# Tuning a minibinder for an NlpC/P60 protein

The target is an NlpC/P60 domain-containing protein from Candidatus Wolfebacteria.

Target sequence: MNRAEQTAKLIATAEKYVGFPYAYGAYRDAKLGEDPKGFDCSFFTHYVFNQAIEKSLPLSSLEQAAEAFTGQREVKQLSEAQTGDLLFFRGDRGHYNDNLFNGREILIGHVGIYIKETNEIIHAQSAKGVIREKLEDVQKRVPKAYQITFIGNYF

Starting minibinder: MYSYYADEFVRRFREAKSLREKAGVLALLFFFARQLRSPAFAEAVIDRMVAEGDISAEEVGELYDEIDFELSEDELRRLKEEARRLL

The two are predicted to dock like this:
């Protein structure tokens, strides 16, 4: 599968889960052969990548970013991002372990899947569940909470 | 090793009376865990509170939103300073 086919399958798979609720630690309740009943932010990206393109991402957002960092797959700015790239957000509750980033301070509290064509994010949002929404609408609400701190390519 | 601090965060959470106060306790927990470079500590405290019925997995998301969107910069700054003093 080329990148265009992979990203089309990724977005179609992610859309299947729109409307599912947010649930902290949802991976602990997952059962083989069944879709989860809900998602947290990094379990959503983990599950969608696994189902759509058989890519095994780490279960935590911090480690998902670290995988792209280690693999030299960082996207330097939003204007260079493509559909299917992951956007990582700081938030005030961001997790921190600079050992994973060769001493760079990268705080990560949230992750979502970017859709370039419409400037949207699809993500398991903490109060709304799995939702597809304009990135600018999310950032208008609380720009600091959705400050992008890392962008990763996993293709 | 940090069971004393875990008990303290759980106690504060149980004593909090509003959504905003509970969000403050979680924010304090995240700032504290950041100082330790230990996301695992924050997760363990939240996991314990879910397991013990202090909060549901869904309600954790509501508190995350309260932290992300509703706590003021002054509140967050005071909580960061308090987290420093707990160590």
């Amino acid at each position: 599968m080329n990148r265009a086919e992979q990203t089309a399958k990724l977005i179609a798979t992610a859309e299947k889960y729109v409307g599912f609720p947010y649930a902290y630690g949802a991976y602990r309740d997952a059962k083989l052969g069944e879709d989860p009943k809900g998602f947290d932010c990094s379990f959503f990206t983990h599950y969608v990548f696994n189902q759509a393109i058989e890519k095994s991402l780490p279960l935590s957002s911090l480690e998902q970013a670290a995988e792209a960092f280690t693999g030299q797959r960082e996207v330097k700015q939003l204007s260079e991002a493509q559909t299917g790239d992951l956007l990582f957000f700081r938030g005030d509750r961001g997790h921190y372990n600079d050992n994973l980033f060769n001493g760079r301070e990268i705080l990560i509290g949230h992750v979502g899947i970017y859709i370039k064509e419409t400037n949207e994010i699809i993500h398991a949002q903490s109060a709304k569940g799995v939702i597809r929404e304009k990135l600018e609408d999310v950032q208008k609400r609380v720009p600091k909470a959705y400050q992008i701190t890392f962008i990763g390519n996993y293709f | 090793m940090y069971s004393y601090y875990a008990d303290e965060f759980v106690r504060r959470f149980r004593e909090a009376k509003s959504l905003r106060e509970k969000a403050g306790v979680l924010a304090l927990l995240f700032f504290f865990a950041r100082q330790l470079r230990s996301p695992a500590f924050a997760e363990a405290v939240i996991d314990r509170m879910v397991a013990e019925g202090d909060i549901s997995a869904e309600e954790v998301g509501e508190l995350y939103d309260e932290i992300d969107f509703e706590l003021s910069e002054d509140e967050l700054r005071r909580l960061k300073e308090e987290a420093r003093r707990l160590l």

All structures and changes in binding described here come from computation, not from experiment.

## Step 1

Q: What happens when the binder's Asp68 goes to His and Phe69 to Trp, both in helix 4?

A: Predicted binding is far weaker, with no reliable pose. Asp68 forms a salt bridge with target Arg93, and Phe69 rests on target Arg141, Val142 and Tyr146. Lost charge or added bulk could be responsible.

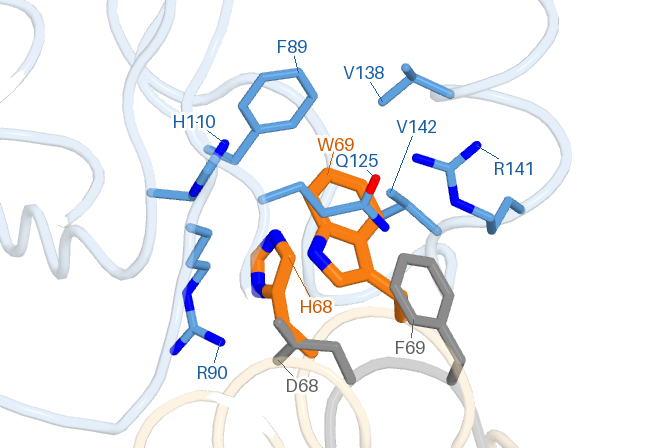
Asp68 to His and Phe69 to Trp near target Arg141 and Val142, with old side chains gray, new ones orange and target residues blue. These views use one predicted model apiece and draw its polar contacts as dashes; only those that persist from model to model count as bonds in the text.

## Step 2

Q: How does the binder fare with Arg34 to Ala (helix 2), Asp65 to Glu (helix 4) and Glu73 to Gln (helix 5)?

A: It scores far below the parent sequence and cannot be placed confidently. Three polar links are disturbed together: Arg34 hydrogen-bonds to the target backbone at Asp92 and Gly94, Asp65 to target Gln125 and Ser126, and Glu73 pairs with target Lys144.

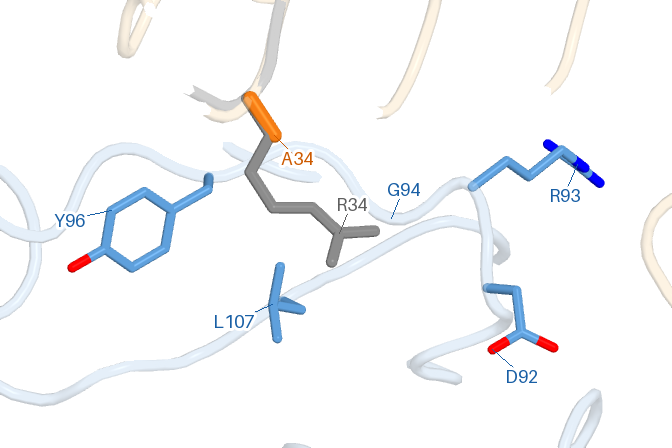
Arg34 to Ala, overlaid on the earlier pose, near target Asp92, Gly94 and Tyr96.

## Step 3

Q: What about the binder's Phe31 to Trp (helix 2) with Ala57 to Glu (helix 4)?

A: The pair is predicted to impair binding severely, leaving the pose uncertain. Phe31 lies against target Asp92, while Ala57 sits close enough to target Tyr24 for their backbones to hydrogen-bond. Either larger replacement may lack room.

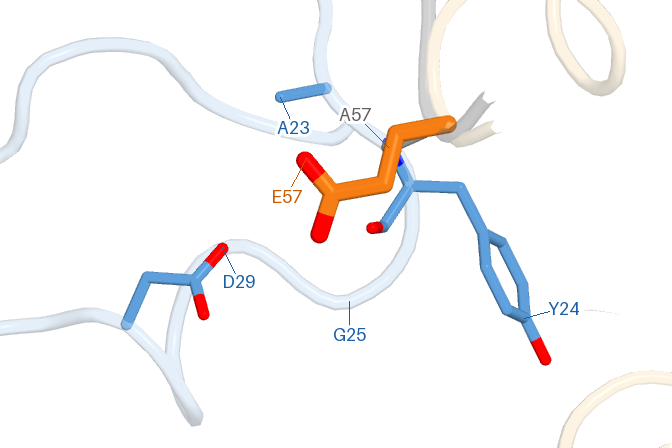
Ala57 to Glu beside target Ala23 and Tyr24.

## Step 4

Q: What does the binder's Arg34 to Trp do alone?

A: The variant is predicted to bind much worse, and no dependable pose emerges. Arginine lies along target Tyr96 and Leu107 while donating hydrogen bonds to the target backbone. A rigid, uncharged ring probably cannot do both jobs.

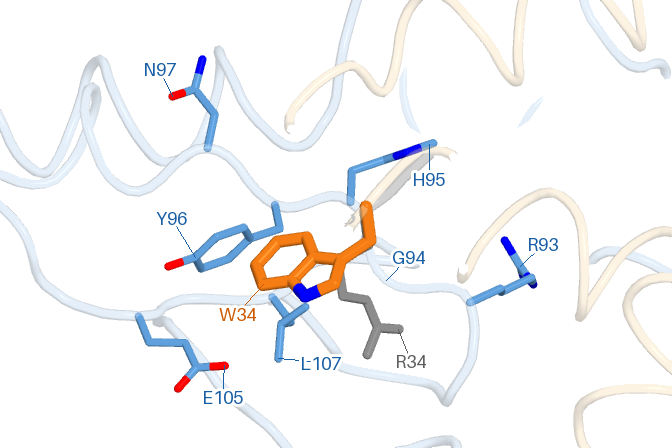
Arg34 to Trp, overlaid on the earlier pose, near target Gly94, Tyr96 and Leu107.

## Step 5

Q: How do the binder's Phe31 to Arg, Pro39 to Gly (in the loop after helix 2) and Ile46 to Val (helix 3) work together?

A: They score far below the parent sequence, without a convincing pose. The original residues touch target Asp92, His95 and Tyr24, respectively. Reduced nonpolar packing or a floppier loop might explain the drop.

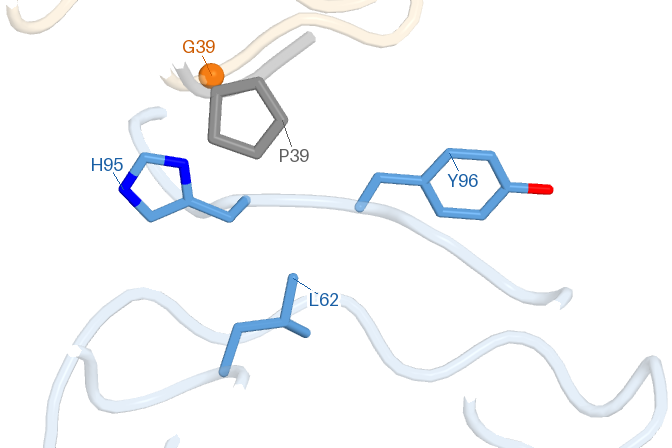
Pro39 to Gly near target His95 and Tyr96.

## Step 6

Q: What follows from Phe30 to Arg (helix 2) and Asp47 to Ala (helix 3) in the binder?

A: Much weaker binding is predicted, and the placement is unreliable. Phe30 leans on target Arg93 and His95, where another arginine could be repelled. Alanine also cannot keep Asp47's hydrogen bond to target Tyr24 or its salt bridge with target Arg28.

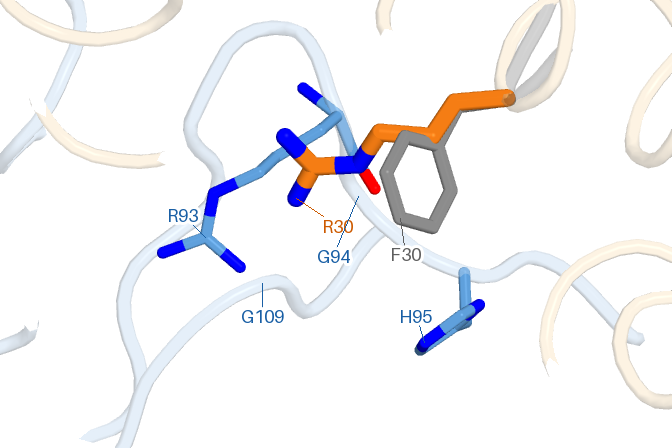
Phe30 to Arg, overlaid on the earlier pose, near target Arg93 and His95.

## Step 7

Q: What if the binder takes Pro39 to Ser and, in helix 5, Lys80 to Arg?

A: It is predicted to bind more tightly and becomes the parent sequence. Pro39 only touches target His95, whereas serine also hydrogen-bonds to it and gains a backbone hydrogen bond with target Tyr96, plausibly through the NH that proline lacks. Lys80 sits near the like charge of target Arg90, but Arg80 pairs with target Asp92. Binder Glu43 also picks up a hydrogen bond to His95. Either mutation could account for the gain.

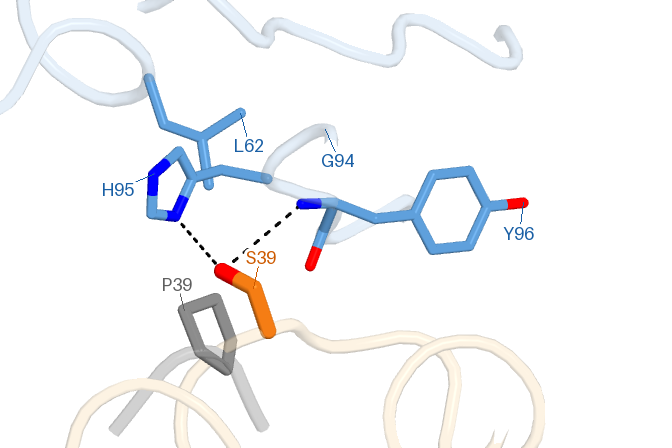
Pro39 to Ser beside target His95 and Tyr96.

## Step 8

Q: What is the effect of the binder's Tyr64 to Phe, in helix 4?

A: Predicted binding becomes much weaker. Both rings rest on target Tyr24 and Arg93, so the contacts do not explain it. The hydroxyl, their only difference, seems to matter.

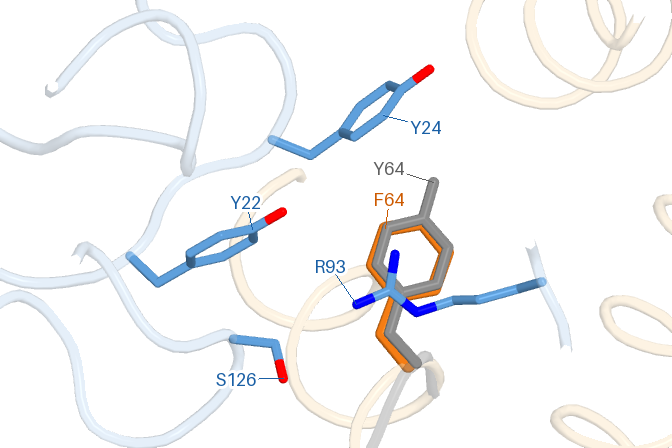
Tyr64 to Phe near target Tyr24 and Arg93.

## Step 9

Q: And the binder's Asp65 to His with Leu76 to Gln (helix 5)?

A: This variant scores well below the parent sequence. Asp65 hydrogen-bonds to target Gln125 and Ser126, while histidine holds no lasting contact. Position 76 only grazes target Asp92 either way, so the lost hydrogen bonds are a plausible, though unisolated, cause.

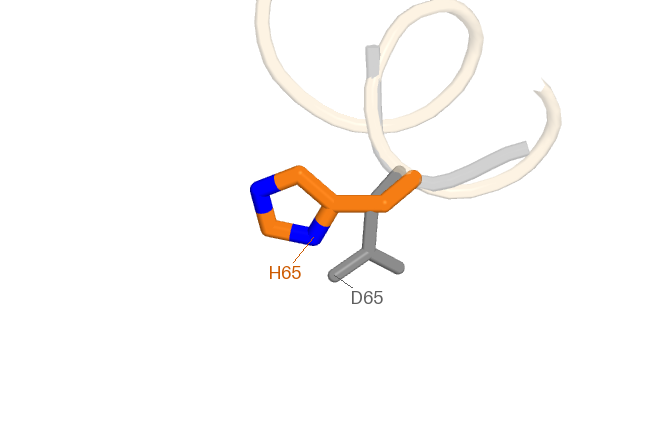
Asp65 to His, with the old binder overlaid on the new pose and no target residue near enough to draw.

## Step 10

Q: How does the binder respond to Arg34 to Lys, Arg37 to Glu (in the loop after helix 2) and Arg80 to Pro?

A: It is predicted to bind far worse, with no settled pose. Arg34 touches target Leu107, and Arg37 and Arg80 pair with target Asp98 and Asp92. Glutamate would set acid against acid, while proline removes a charge and may distort helix 5.

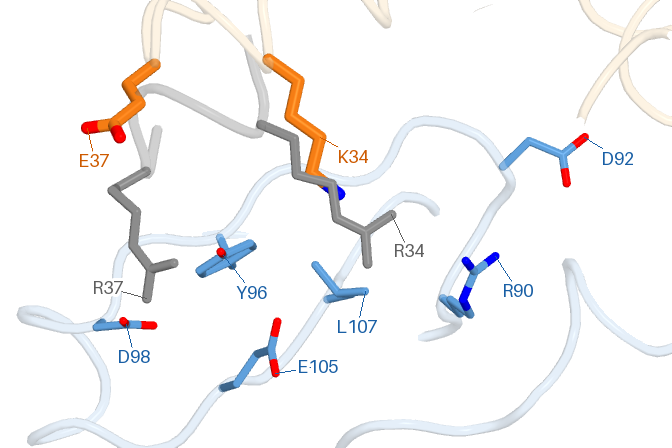
Arg34 to Lys and Arg37 to Glu near target Asp98, Glu105 and Leu107.

## Step 11

Q: What comes of the binder's Ser39 to Phe and Asp47 to Asn?

A: The variant is predicted to bind more weakly. Phenylalanine reaches target Ser60 and Leu62 but gives up serine's hydrogen bonds with target His95 and Tyr96. Asn47 keeps the hydrogen bond to target Tyr24 but loses the salt bridge with target Arg28. The extra packing apparently does not repay these losses.

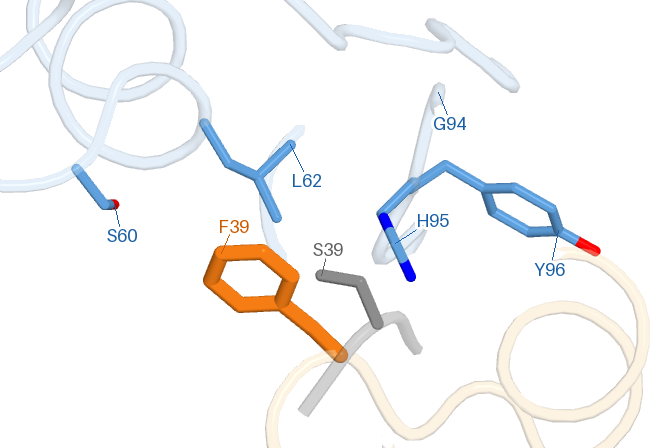
Ser39 to Phe near target Ser60, Leu62 and His95.

## Step 12

Q: What about Gln35 to Pro (helix 2), Val50 to Ile (helix 3) and Glu58 to Gln (helix 4) in the binder?

A: Together they are predicted to improve binding, and all three enter the parent sequence. Their own contacts change little: position 35 makes no lasting one, position 50 stays on target Tyr24, and position 58 brushes target Tyr22 and now Ser126. The benefit may be indirect, since binder Phe30 gains a backbone hydrogen bond to target Tyr96 and binder Arg34 pairs with target Asp98. Binder Ser39 and Asp47, however, lose their hydrogen bonds to target His95 and Tyr24.

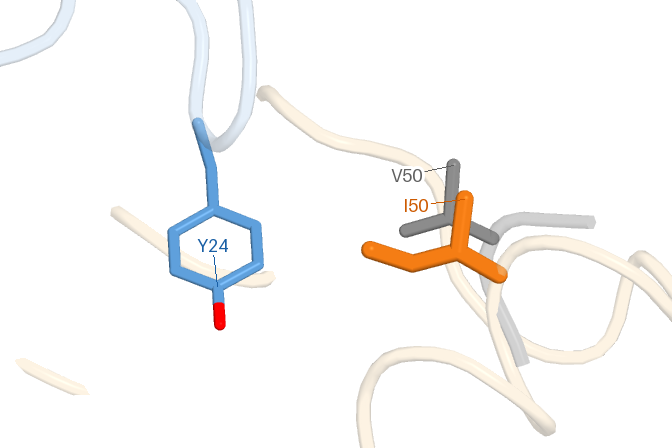
Val50 to Ile beside target Tyr24.

## Step 13

Q: How do the binder's loop mutations Ser38 to Gly and Ser39 to Ala fare alongside Gly61 to Arg (helix 4)?

A: Binding is predicted to be much worse, and the pose becomes doubtful. Ser38 touches target Asn97, and Ser39 hydrogen-bonds to the target backbone at Tyr96. Trimming them may loosen the loop, while arginine may crowd target Tyr22 and Ser126, which Gly61 just reaches.

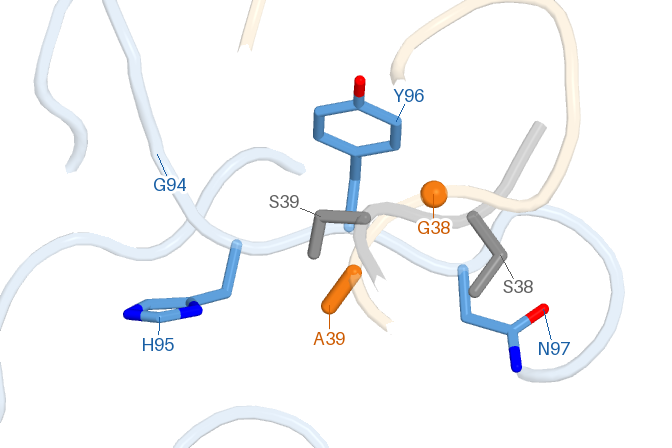
Ser38 to Gly and Ser39 to Ala, overlaid on the earlier pose, near target Tyr96 and Asn97.

## Step 14

Q: What happens with the binder's Tyr64 to Leu?

A: It scores far below the parent sequence. Leucine keeps the contact with target Arg93 but loses target Tyr24. Given step 8, the position seems to need both tyrosine's reach and its hydroxyl.

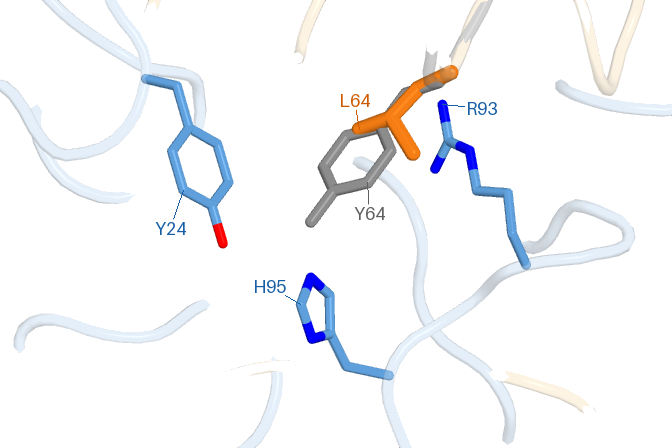
Tyr64 to Leu near target Tyr24 and Arg93.

## Step 15

Q: What if Tyr64 to Leu is combined with the binder's Phe30 to Tyr and Arg34 to Ile?

A: Far weaker binding is predicted, with no trustworthy pose. Phe30 lies along target Arg93, Gly94 and His95, and isoleucine cannot replace Arg34's salt bridges with target Asp98 and Glu105. Since Leu64 is already costly alone, this reveals little about Tyr30.

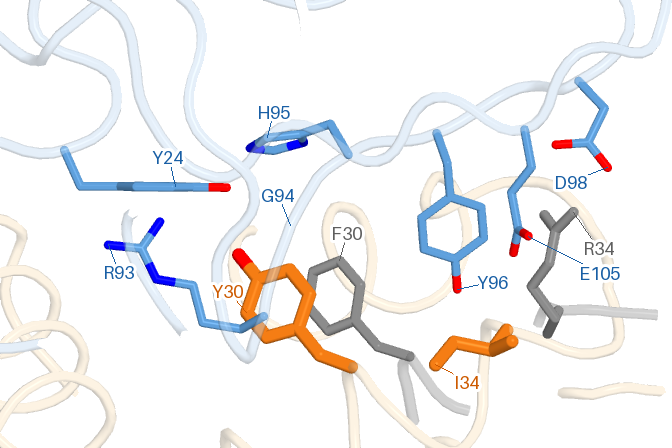
Phe30 to Tyr and Arg34 to Ile near target Arg93, His95, Asp98 and Glu105.

## Step 16

Q: How does the binder do with Ala33 to Val (helix 2), Ser38 to Val and Tyr64 to Glu?

A: The set is predicted to impair binding greatly. Val33 gains a backbone hydrogen bond to target Tyr96, Val38 stays on target Asn97, and Glu64 forms a salt bridge with target Arg93. Yet position 64 leaves target Tyr24, and binder Arg34 parts from target Asp98. The new bonds apparently fail to compensate.

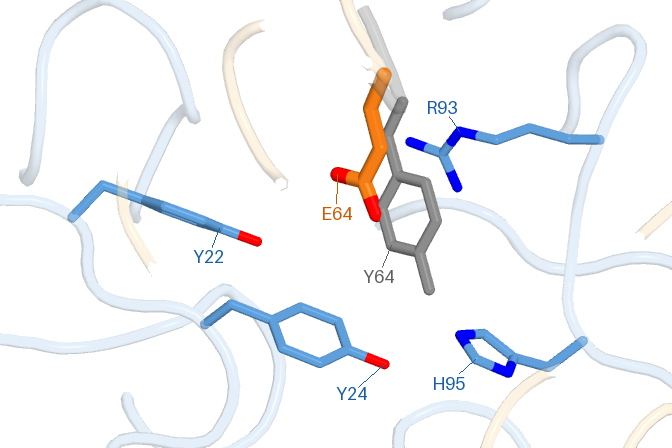
Tyr64 to Glu near target Tyr24 and Arg93.

## Step 17

Q: What results from the binder's Pro35 to Gln, Ile50 to Val and Leu71 to Phe (in the loop after helix 4)?

A: The variant is predicted to bind much more weakly. Positions 35 and 71 hold no lasting target contact, and position 50 still touches target Tyr24. The first two mutations undo part of step 12, and binder Phe30 and Arg34 lose their links to target Tyr96 and Asp98. This hints that Pro35 or Ile50 supports that arrangement, though Phe71 may share responsibility.

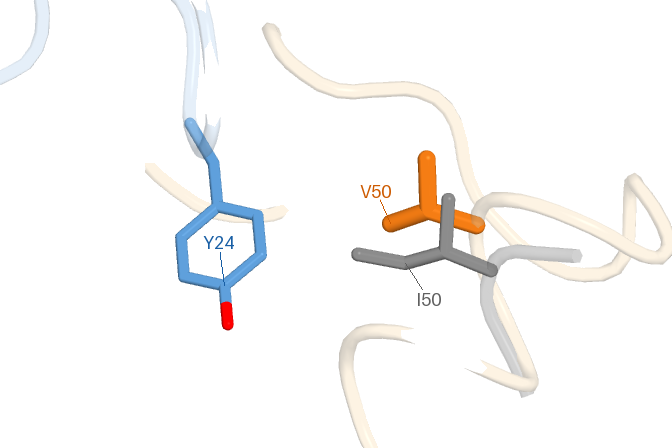
Ile50 to Val beside target Tyr24.

## Step 18

Q: What does Leu87 to Arg do at the binder's C-terminus?

A: It is predicted to bind better and is carried forward. Neither residue makes steady contact with the target, so direct contacts offer no explanation. Elsewhere, binder Arg37 gains a salt bridge with target Glu105, and binder Asp68 leaves target Ala145.

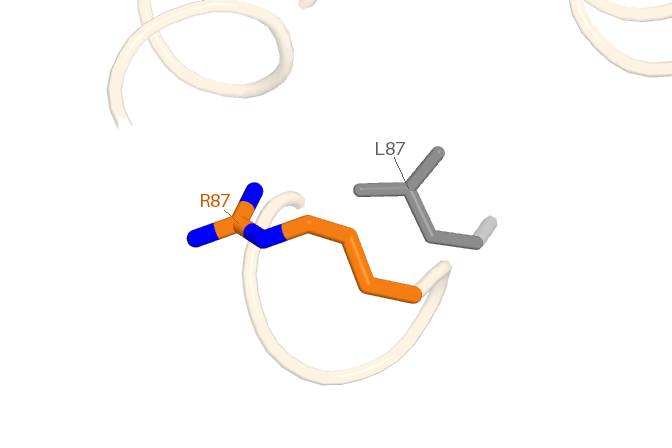
Leu87 to Arg, with no target residue near enough to draw.

## The final design

The best design carries Gln35 to Pro, Pro39 to Ser, Val50 to Ile, Glu58 to Gln, Lys80 to Arg and Leu87 to Arg. It is predicted to bind far better than the starting minibinder, with a confidently modelled interface.

Final sequence: MYSYYADEFVRRFREAKSLREKAGVLALLFFFARPLRSSAFAEAVIDRMIAEGDISAQEVGELYDEIDFELSEDELRRLREEARRLR

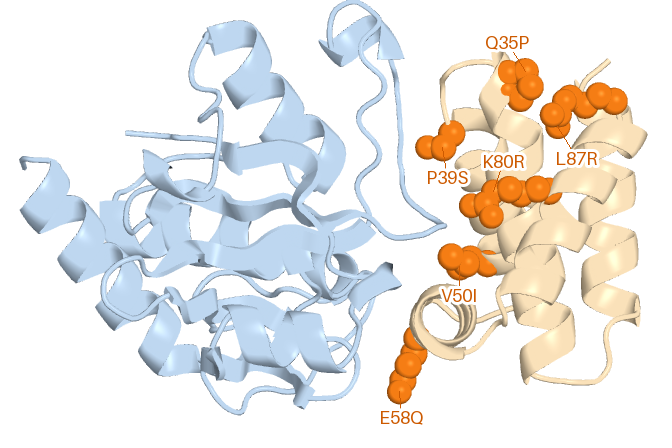
The final complex, with the target pale blue, the binder pale orange and the side chains that differ from the start as orange spheres.

## What this target wants

The predictions favor a binder that grips the target loop from Asp92 to Asp98. On the binder, that means Phe30 lying along it, small polar Ser39 hydrogen-bonding to target Tyr96, and Glu43 meeting target His95. They also favor matched charges: binder Arg34 and Arg37 face target Asp98 and Glu105, Arg80 faces target Asp92, and binder Asp47, Asp68 and Glu73 face target Arg28, Arg93 and Lys144.

On binder helix 4, the predictions favor Tyr64 across target Tyr24 and Arg93, small Ala57 against Tyr24, Asp65 bonded to target Ser126, and Phe69 on target Val142.

Single mutations give the clearest warnings: avoid replacing Tyr64, even with phenylalanine, or putting tryptophan at position 34. Removing paired charges and enlarging closely fitted side chains also look unfavorable, although that evidence comes from combined mutations.